User: The target is a DUF2789 domain-containing protein: METSAHDLNALFAQLGLDNSDDAIEAFLKKQPRLSQVTLLHEASLWTPAQAAFLKEAVEDDADWVDAVNHLDTLMRK
The starting nanobody is: QVQLQESGGGLVQAGGSLRLSCAVSGITVSDYRMYWYRQAPGKQRELVAIITRKGEIGYADSAKGRFTISRDNTKNTVYLQMDNLKPEDTAVYYCNADRSRDNYWGQGTQVTVSS

Here is the predicted structure of the unmutated complex.
């Protein structure tokens, strides 16, 4: 069984957030839908440290890019 | 064999300063995103500071204006200068190196800030 929860769990841990499945679900439900014109790393919810990680991960890190794009998708729908 | 060794922690009075060091062997620090995290007992581990591979720097809101991350590529070492320390900064501080599948952690150094 393939699961994106593993990749999301690692991503949330790196962000310094509670990475349990329940915490991730709660985080996603809490956030308003991102505007189409807002890049994920530019969202106001991130600290500057979190934003810097997300930006470089999506631009420059093949192993993180899938997890970051998955989070991006979840936050826009 | 990759090793990250934090040092520079200790007991300090509120308002004081400490400089943490993360001495790295087995990898080159400039090839990795280098992070400082901290964790107080019973609390979620918090991302405090990052310096990216390209040299971009970011801080947690709680650290902004008081903490400074830096990297010395010739010594293969990352630093966290902590000024105007508060009791709320009391935690174990961890250095982390991250790139793709490579994710390495130090053992941590205790910082205790007394009032």
């Amino acid at each position: 069984m393939e699961t994106s929860a593993h990749d999301l769990n690692a991503l949330f841990a790196q962000l310094g957030l509670d990475n349990s499945d329940d915490a991730i679900e709660a985080f996603l439900k809490k956030q308003p839908r991102l505007s189409q014109v807002t890049l994920l790393h530019e969202a106001s919810l991130w600290t500057p440290a979190q934003a810097a990680f997300l930006k470089e991960a999506v631009e420059d890190d093949a192993d993180w890019v899938d997890a970051v794009n998955h989070l991006d998708t979840l936050m826009r729908k | 064999q990759v090793q990250l060794q934090e040092s520079g922690g200790g007991l300090v009075q509120a308002g004081g300063s400490l400089r943490l060091s993360c001495a790295v062997s087995g990898i080159t620090v400039s090839d990795y995103r280098m992070y400082w995290y901290r964790q107080a007992p019973g609390k979620q581990r918090e991302l405090v500071a990052i310096i990216t591979r390209k040299g971009e720097i970011g801080y947690a809101d709680s650290a902004k204006g008081r903490f400074t991350i830096s990297r010395d590529n010739t010594k293969n070492t990352v630093y966290l200068q902590m000024d105007n320390l508060k009791p709320e900064d009391t935690a174990v501080y961890y250095c982390n190196a991250d790139r793709s599948r490579d994710n390495y952690w130090g053992q941590g150094t205790q910082v205790t800030v007394s009032s």

Advisor: Every structure and binding outcome here is computed rather than measured.

User: Numbering each chain sequentially, is there any binding penalty from the binder mutations R33G and G58S?

Advisor: Yes, a large predicted penalty. Binder Arg33 lies against target Phe53 and Glu56 and forms salt bridges with target Glu56 and Asp61, which glycine cannot do. Binder Gly58 only grazes target Pro48 and Ala49. The mutant cannot be placed reliably, so blaming the lost arginine is an inference. The starting design remains the current lead.

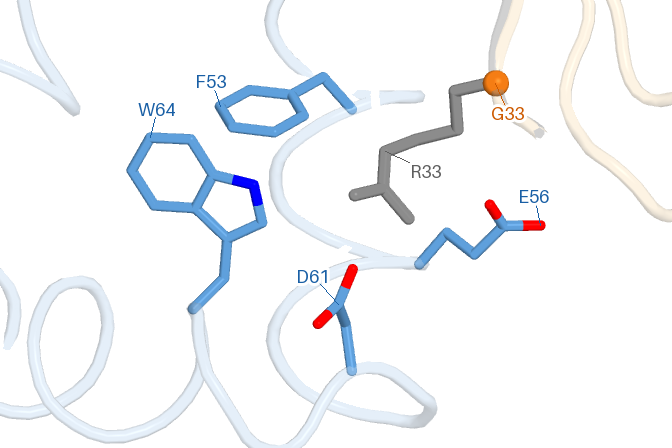
R33G overlaid on the earlier pose, with the old side chain gray, the new one orange, and target Phe53, Glu56, Asp61 and Trp64 blue. In every panel, a dashed line is a polar contact in that particular model; the discussion ignores those that don't recur across predictions.

User: Is the R53K, R101I mutant worse at binding than the current lead?

Advisor: No, it is predicted to be about equivalent, and is not kept. Binder Lys53 retains the backbone hydrogen bond to target Glu56 but loses arginine's bond to the target's Asp60 backbone. Ile101 gives up a salt bridge and backbone hydrogen bond to target Asp63, suggesting these are dispensable here.

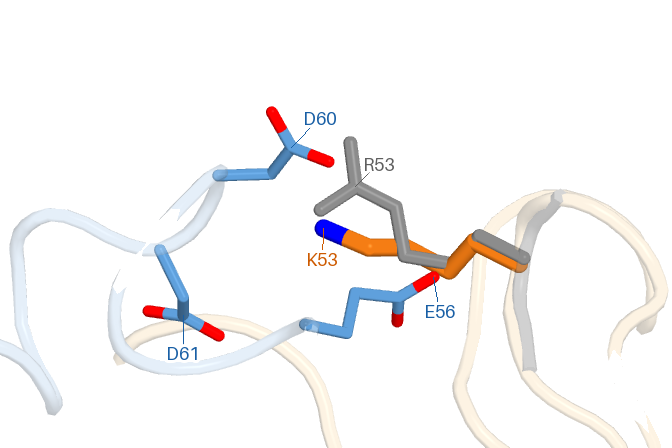
R53K beside target Glu56, Asp60 and Asp61.

User: Do R33L and Y59W do anything to binding at all?

Advisor: Yes, they greatly weaken predicted binding, leaving no trustworthy pose. Binder Tyr59 bonds to target Ala49 backbone to backbone, which tryptophan could in principle preserve. Leucine cannot replace Arg33's salt bridges, making lost charge the likelier cause.

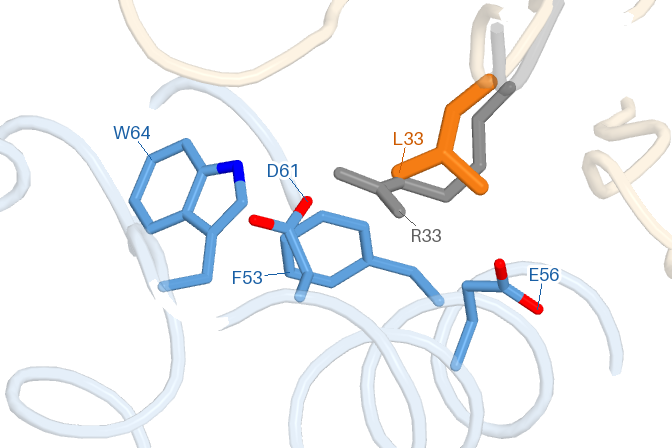
R33L near target Phe53, Glu56, Asp61 and Trp64.

User: Can Y59P with D98E be regarded as beneficial?

Advisor: No, the pair is predicted to be detrimental. Binder Pro59 keeps the backbone bond to target Ala49 and adds contact with Pro48. Glu98, like aspartate, meets target Gln14 and Trp64, but its longer side chain brings negative charge near target Asp61, possibly causing repulsion. Binder Gln44 and Arg101 also lose hydrogen bonds.

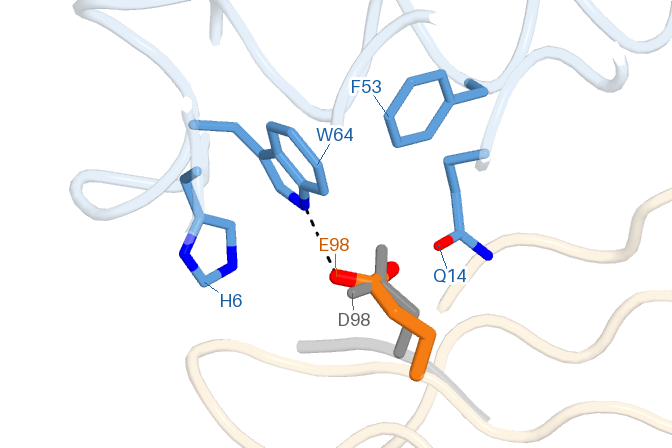
D98E among target His6, Gln14, Phe53 and Trp64.

User: Following R53N and D98F, how does the binder compare with the current lead?

Advisor: It is predicted to bind far worse, with no dependable pose. Phenylalanine cannot reproduce binder Asp98's hydrogen bond to target Trp64, and asparagine may not reach target Asp60 as Arg53 does. Either could contribute.

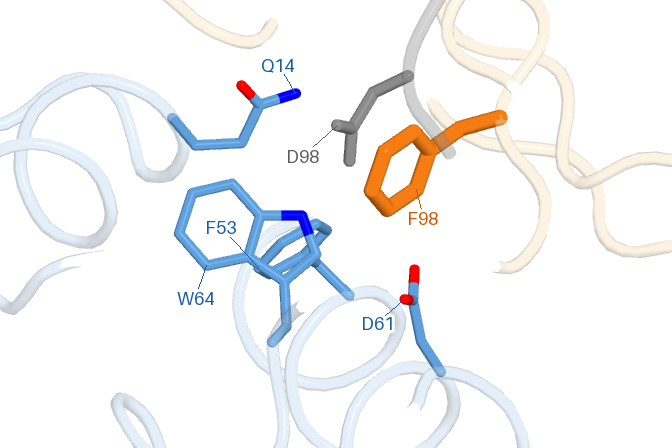
D98F with target Gln14, Phe53, Asp61 and Trp64.

User: What's the likely effect of Y59M with R101Y?

Advisor: A loss in binding is expected. Both positions keep their backbone hydrogen bonds, but Tyr101 loses the salt bridge to target Asp63. The Ile101 mutant tolerates that loss, so contacts lost elsewhere, at binder Gln44, Thr52 and Lys54, may matter more.

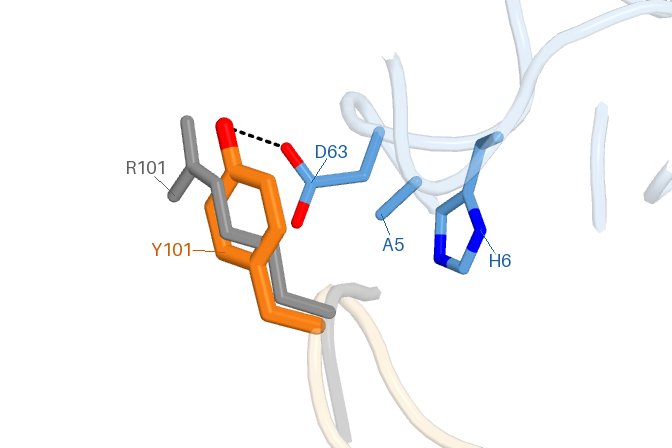
R101Y beside target Ala5, His6 and Asp63.

User: Any binding penalty from T52R and R53Y?

Advisor: Yes, a heavy computed penalty. Binder Thr52 nestles against target Ala52 and hydrogen-bonds to target Glu56, which binder Arg53 also holds. A long arginine may not fit in threonine's place, though there is no reliable pose to confirm it.

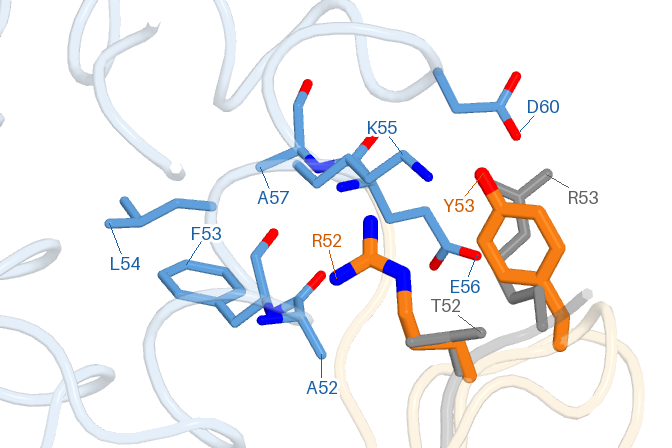
T52R and R53Y overlaid on the earlier pose, near target Ala52, Lys55, Glu56 and Asp60.

User: Is the R53K, R99M mutant worse than the current lead?

Advisor: No, it is predicted to bind better and becomes the current lead. Binder Lys53 keeps only its backbone bond to target Glu56. Met99 brushes target Glu56 and Asp61, where Arg99 grazes just Asp61. Binder Ser100 and Arg101 lose hydrogen bonds, so the contacts do not explain the gain.

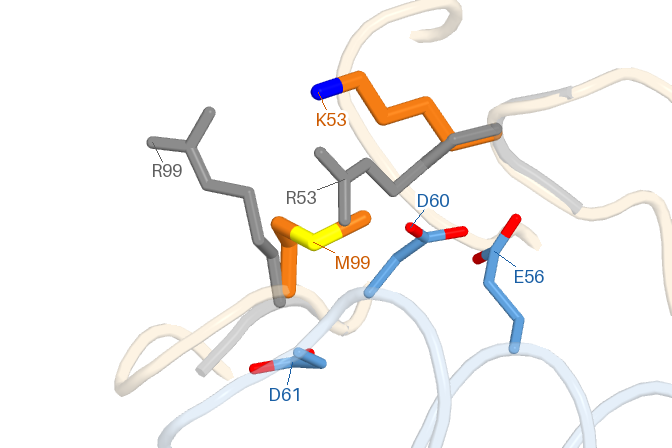
R53K and R99M near target Glu56, Asp60 and Asp61.

User: Do K53R and M99W do anything to binding?

Advisor: Yes, they strengthen predicted binding, and this mutant becomes the current lead. Restored Arg53 makes the same backbone bond as lysine. Trp99 rests against target Glu56, Asp60 and Asp61, where methionine hardly reaches, and binder Ser100 gains a hydrogen bond to target Asp63. The broad ring probably helps by covering this acidic surface.

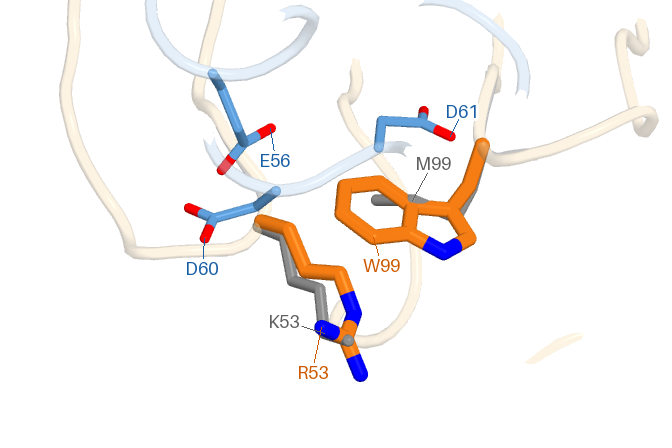
M99W and K53R near target Glu56, Asp60 and Asp61.

User: Can R53Y with N103Y be considered beneficial?

Advisor: No, the modelled effect is detrimental. Binder Tyr53 preserves the backbone bond to target Glu56. Tyr103 trades asparagine's hydrogen bond to target Gln14 for contact with target Met1, and binder Asp98 also loses touch with Gln14. A looser hold on that glutamine may be responsible.

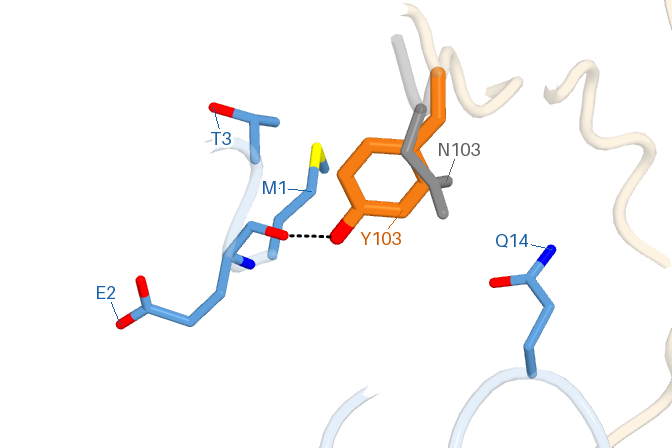
N103Y with target Met1, Glu2, Thr3 and Gln14.

User: Following E56D and W99R, how does the binder compare with the current lead?

Advisor: It is predicted to bind worse. The binder's own Glu56 forms a salt bridge with target Lys55, which the shorter aspartate loses. Arg99 merely skims target Asp61, so an opposite charge apparently does not replace tryptophan's packing. New bonds from binder Arg53 fail to compensate.

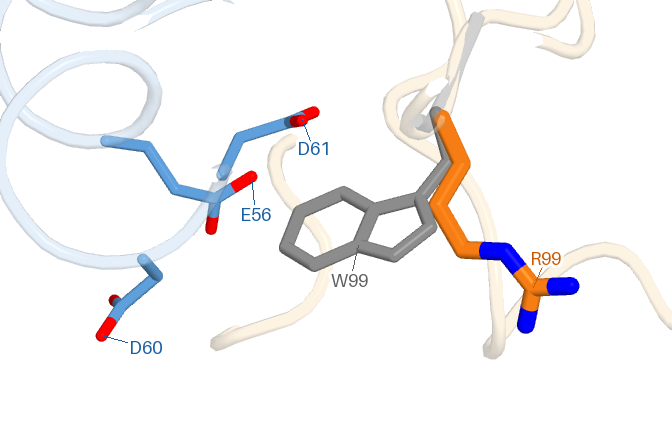
W99R beside target Glu56, Asp60 and Asp61.

User: What's the likely effect of Y35T with G58D?

Advisor: A large predicted loss. Binder Tyr35 hydrogen-bonds to target Gln14 and leans on target Phe53, while threonine makes no lasting contact. Asp58 presses against target Pro48, and binder Leu47 and Thr52 lose contacts. Both the missing ring and crowding at position 58 are plausible causes.

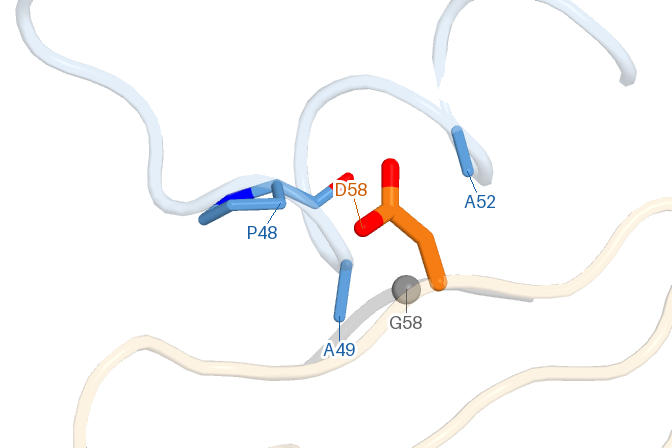
G58D near target Pro48, Ala49 and Ala52.

User: Any binding penalty from T52G and G58Y?

Advisor: Yes, a severe one is predicted, and the pose is uncertain. Glycine removes the binder Thr52 side chain that meets target Ala52 and Glu56. Tyr58 adds bulk where glycine already grazes the target, so a gap and a clash may combine.

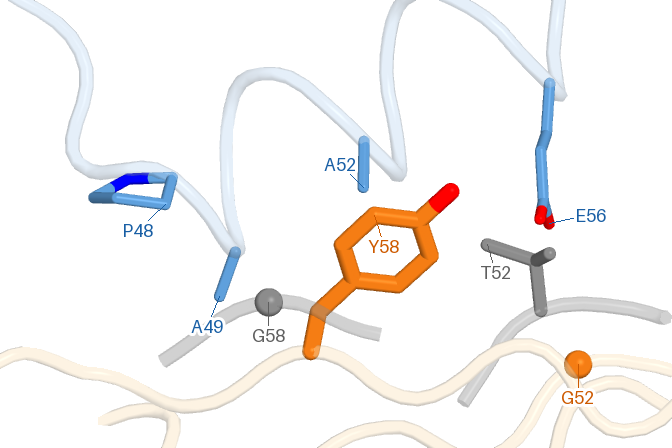
G58Y and T52G with target Pro48, Ala49, Ala52 and Glu56.

User: Is the R33S, Y35S mutant worse than the current lead?

Advisor: Yes, its computed binding is far worse. Binder Ser33 hydrogen-bonds to target Glu56 but lacks arginine's salt bridges, and Ser35 makes no stable contact. Both original side chains cover target Phe53, and serines seem too small for that job.

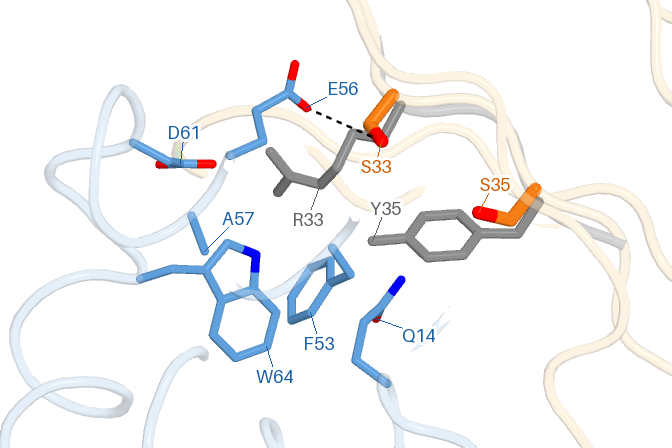
R33S and Y35S near target Gln14, Phe53, Glu56 and Asp61.

User: Do E56T and W99K do anything to binding?

Advisor: Yes, they sharply weaken modelled binding. Binder Thr56 loses the salt bridge to target Lys55 and only brushes target Ala52. Lys99 scarcely reaches target Asp61, and binder Arg101 loses its salt bridge. This echoes E56D with W99R, though neither pair separates the two positions.

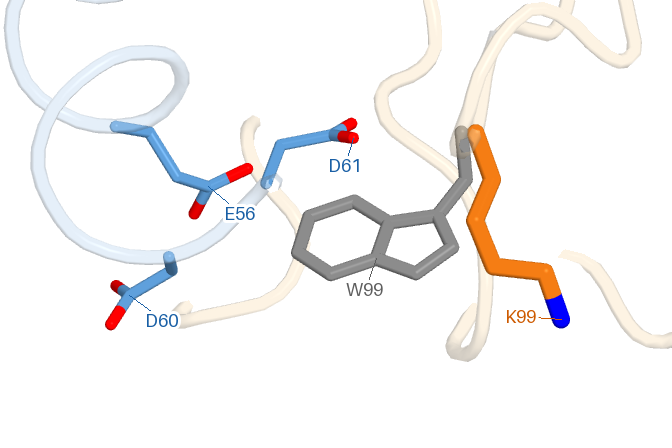
W99K beside target Glu56, Asp60 and Asp61.

User: Can I50E with Y104F be regarded as beneficial?

Advisor: No, it is predicted to be strongly detrimental, with no credible pose. Binder Ile50 sits on the nonpolar target residues Ala49 and Phe53, where burying a charge is probably costly. Binder Tyr104 only skims target Met1 and Glu2, making it the less likely cause.

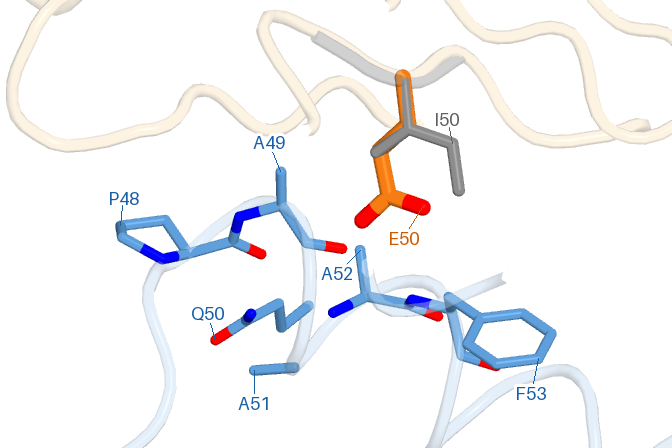
I50E overlaid on the earlier pose, along target Pro48 through Phe53.

User: Following Y35W and S100R, how does the binder compare with the current lead?

Advisor: It is expected to bind worse. Binder Trp35 still covers target Gln14 and Phe53 but loses the hydrogen bond to Gln14. Arg100 keeps its backbone bonds but exchanges serine's hydrogen bond to target Asp63 for simple contact. Binder Asp98 also loses packing, suggesting that the larger residues disturb the fit.

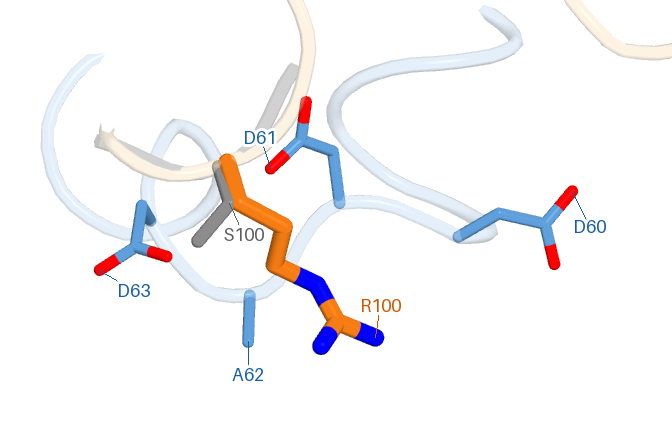
S100R beside target Asp60, Asp61, Ala62 and Asp63.

User: Which design is best overall?

Advisor: The mutant from K53R and M99W: QVQLQESGGGLVQAGGSLRLSCAVSGITVSDYRMYWYRQAPGKQRELVAIITRKGEIGYADSAKGRFTISRDNTKNTVYLQMDNLKPEDTAVYYCNADWSRDNYWGQGTQVTVSS

Because position 53 returns to arginine, R99W is its only difference from the start and accounts for its far better predicted binding. Its interface is modelled with confidence.

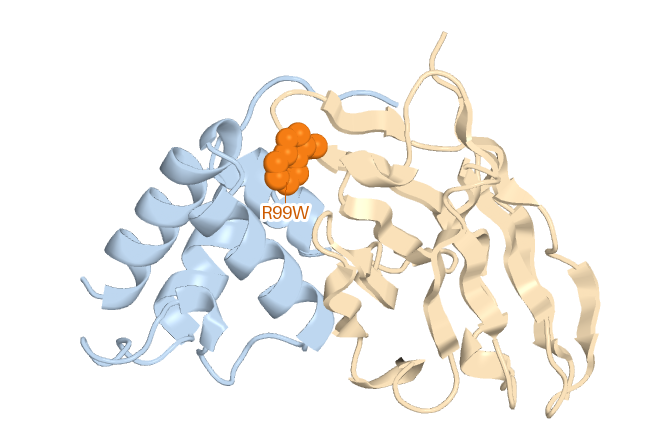
The final complex, with the target pale blue, the binder pale orange and the R99W side chain as orange spheres.

User: What does this target want from a binder?

Advisor: The predictions favor tryptophan at binder position 99, covering target Glu56, Asp60 and Asp61. Other preferences are inferred from contacts and paired mutations. Around target Phe53, they favor a long, positive Arg33 that also reaches the acidic patch, an aromatic Tyr35 and a nonpolar Ile50. Target Gln14 takes hydrogen bonds from binder Tyr35, Tyr37, Asn96 and Asn103. The binder's small, polar Thr52 suits target Glu56, its short Asp98 suits target Trp64, and its Glu56 reaches target Lys55. Binder positions 53 and 59 contribute mainly through their backbones.

The predictions argue against shrinking binder residues 33 or 35, charging 50, adding bulk at 52, 58 or 98, or swapping Trp99 for a positive residue simply because the nearby target surface is acidic.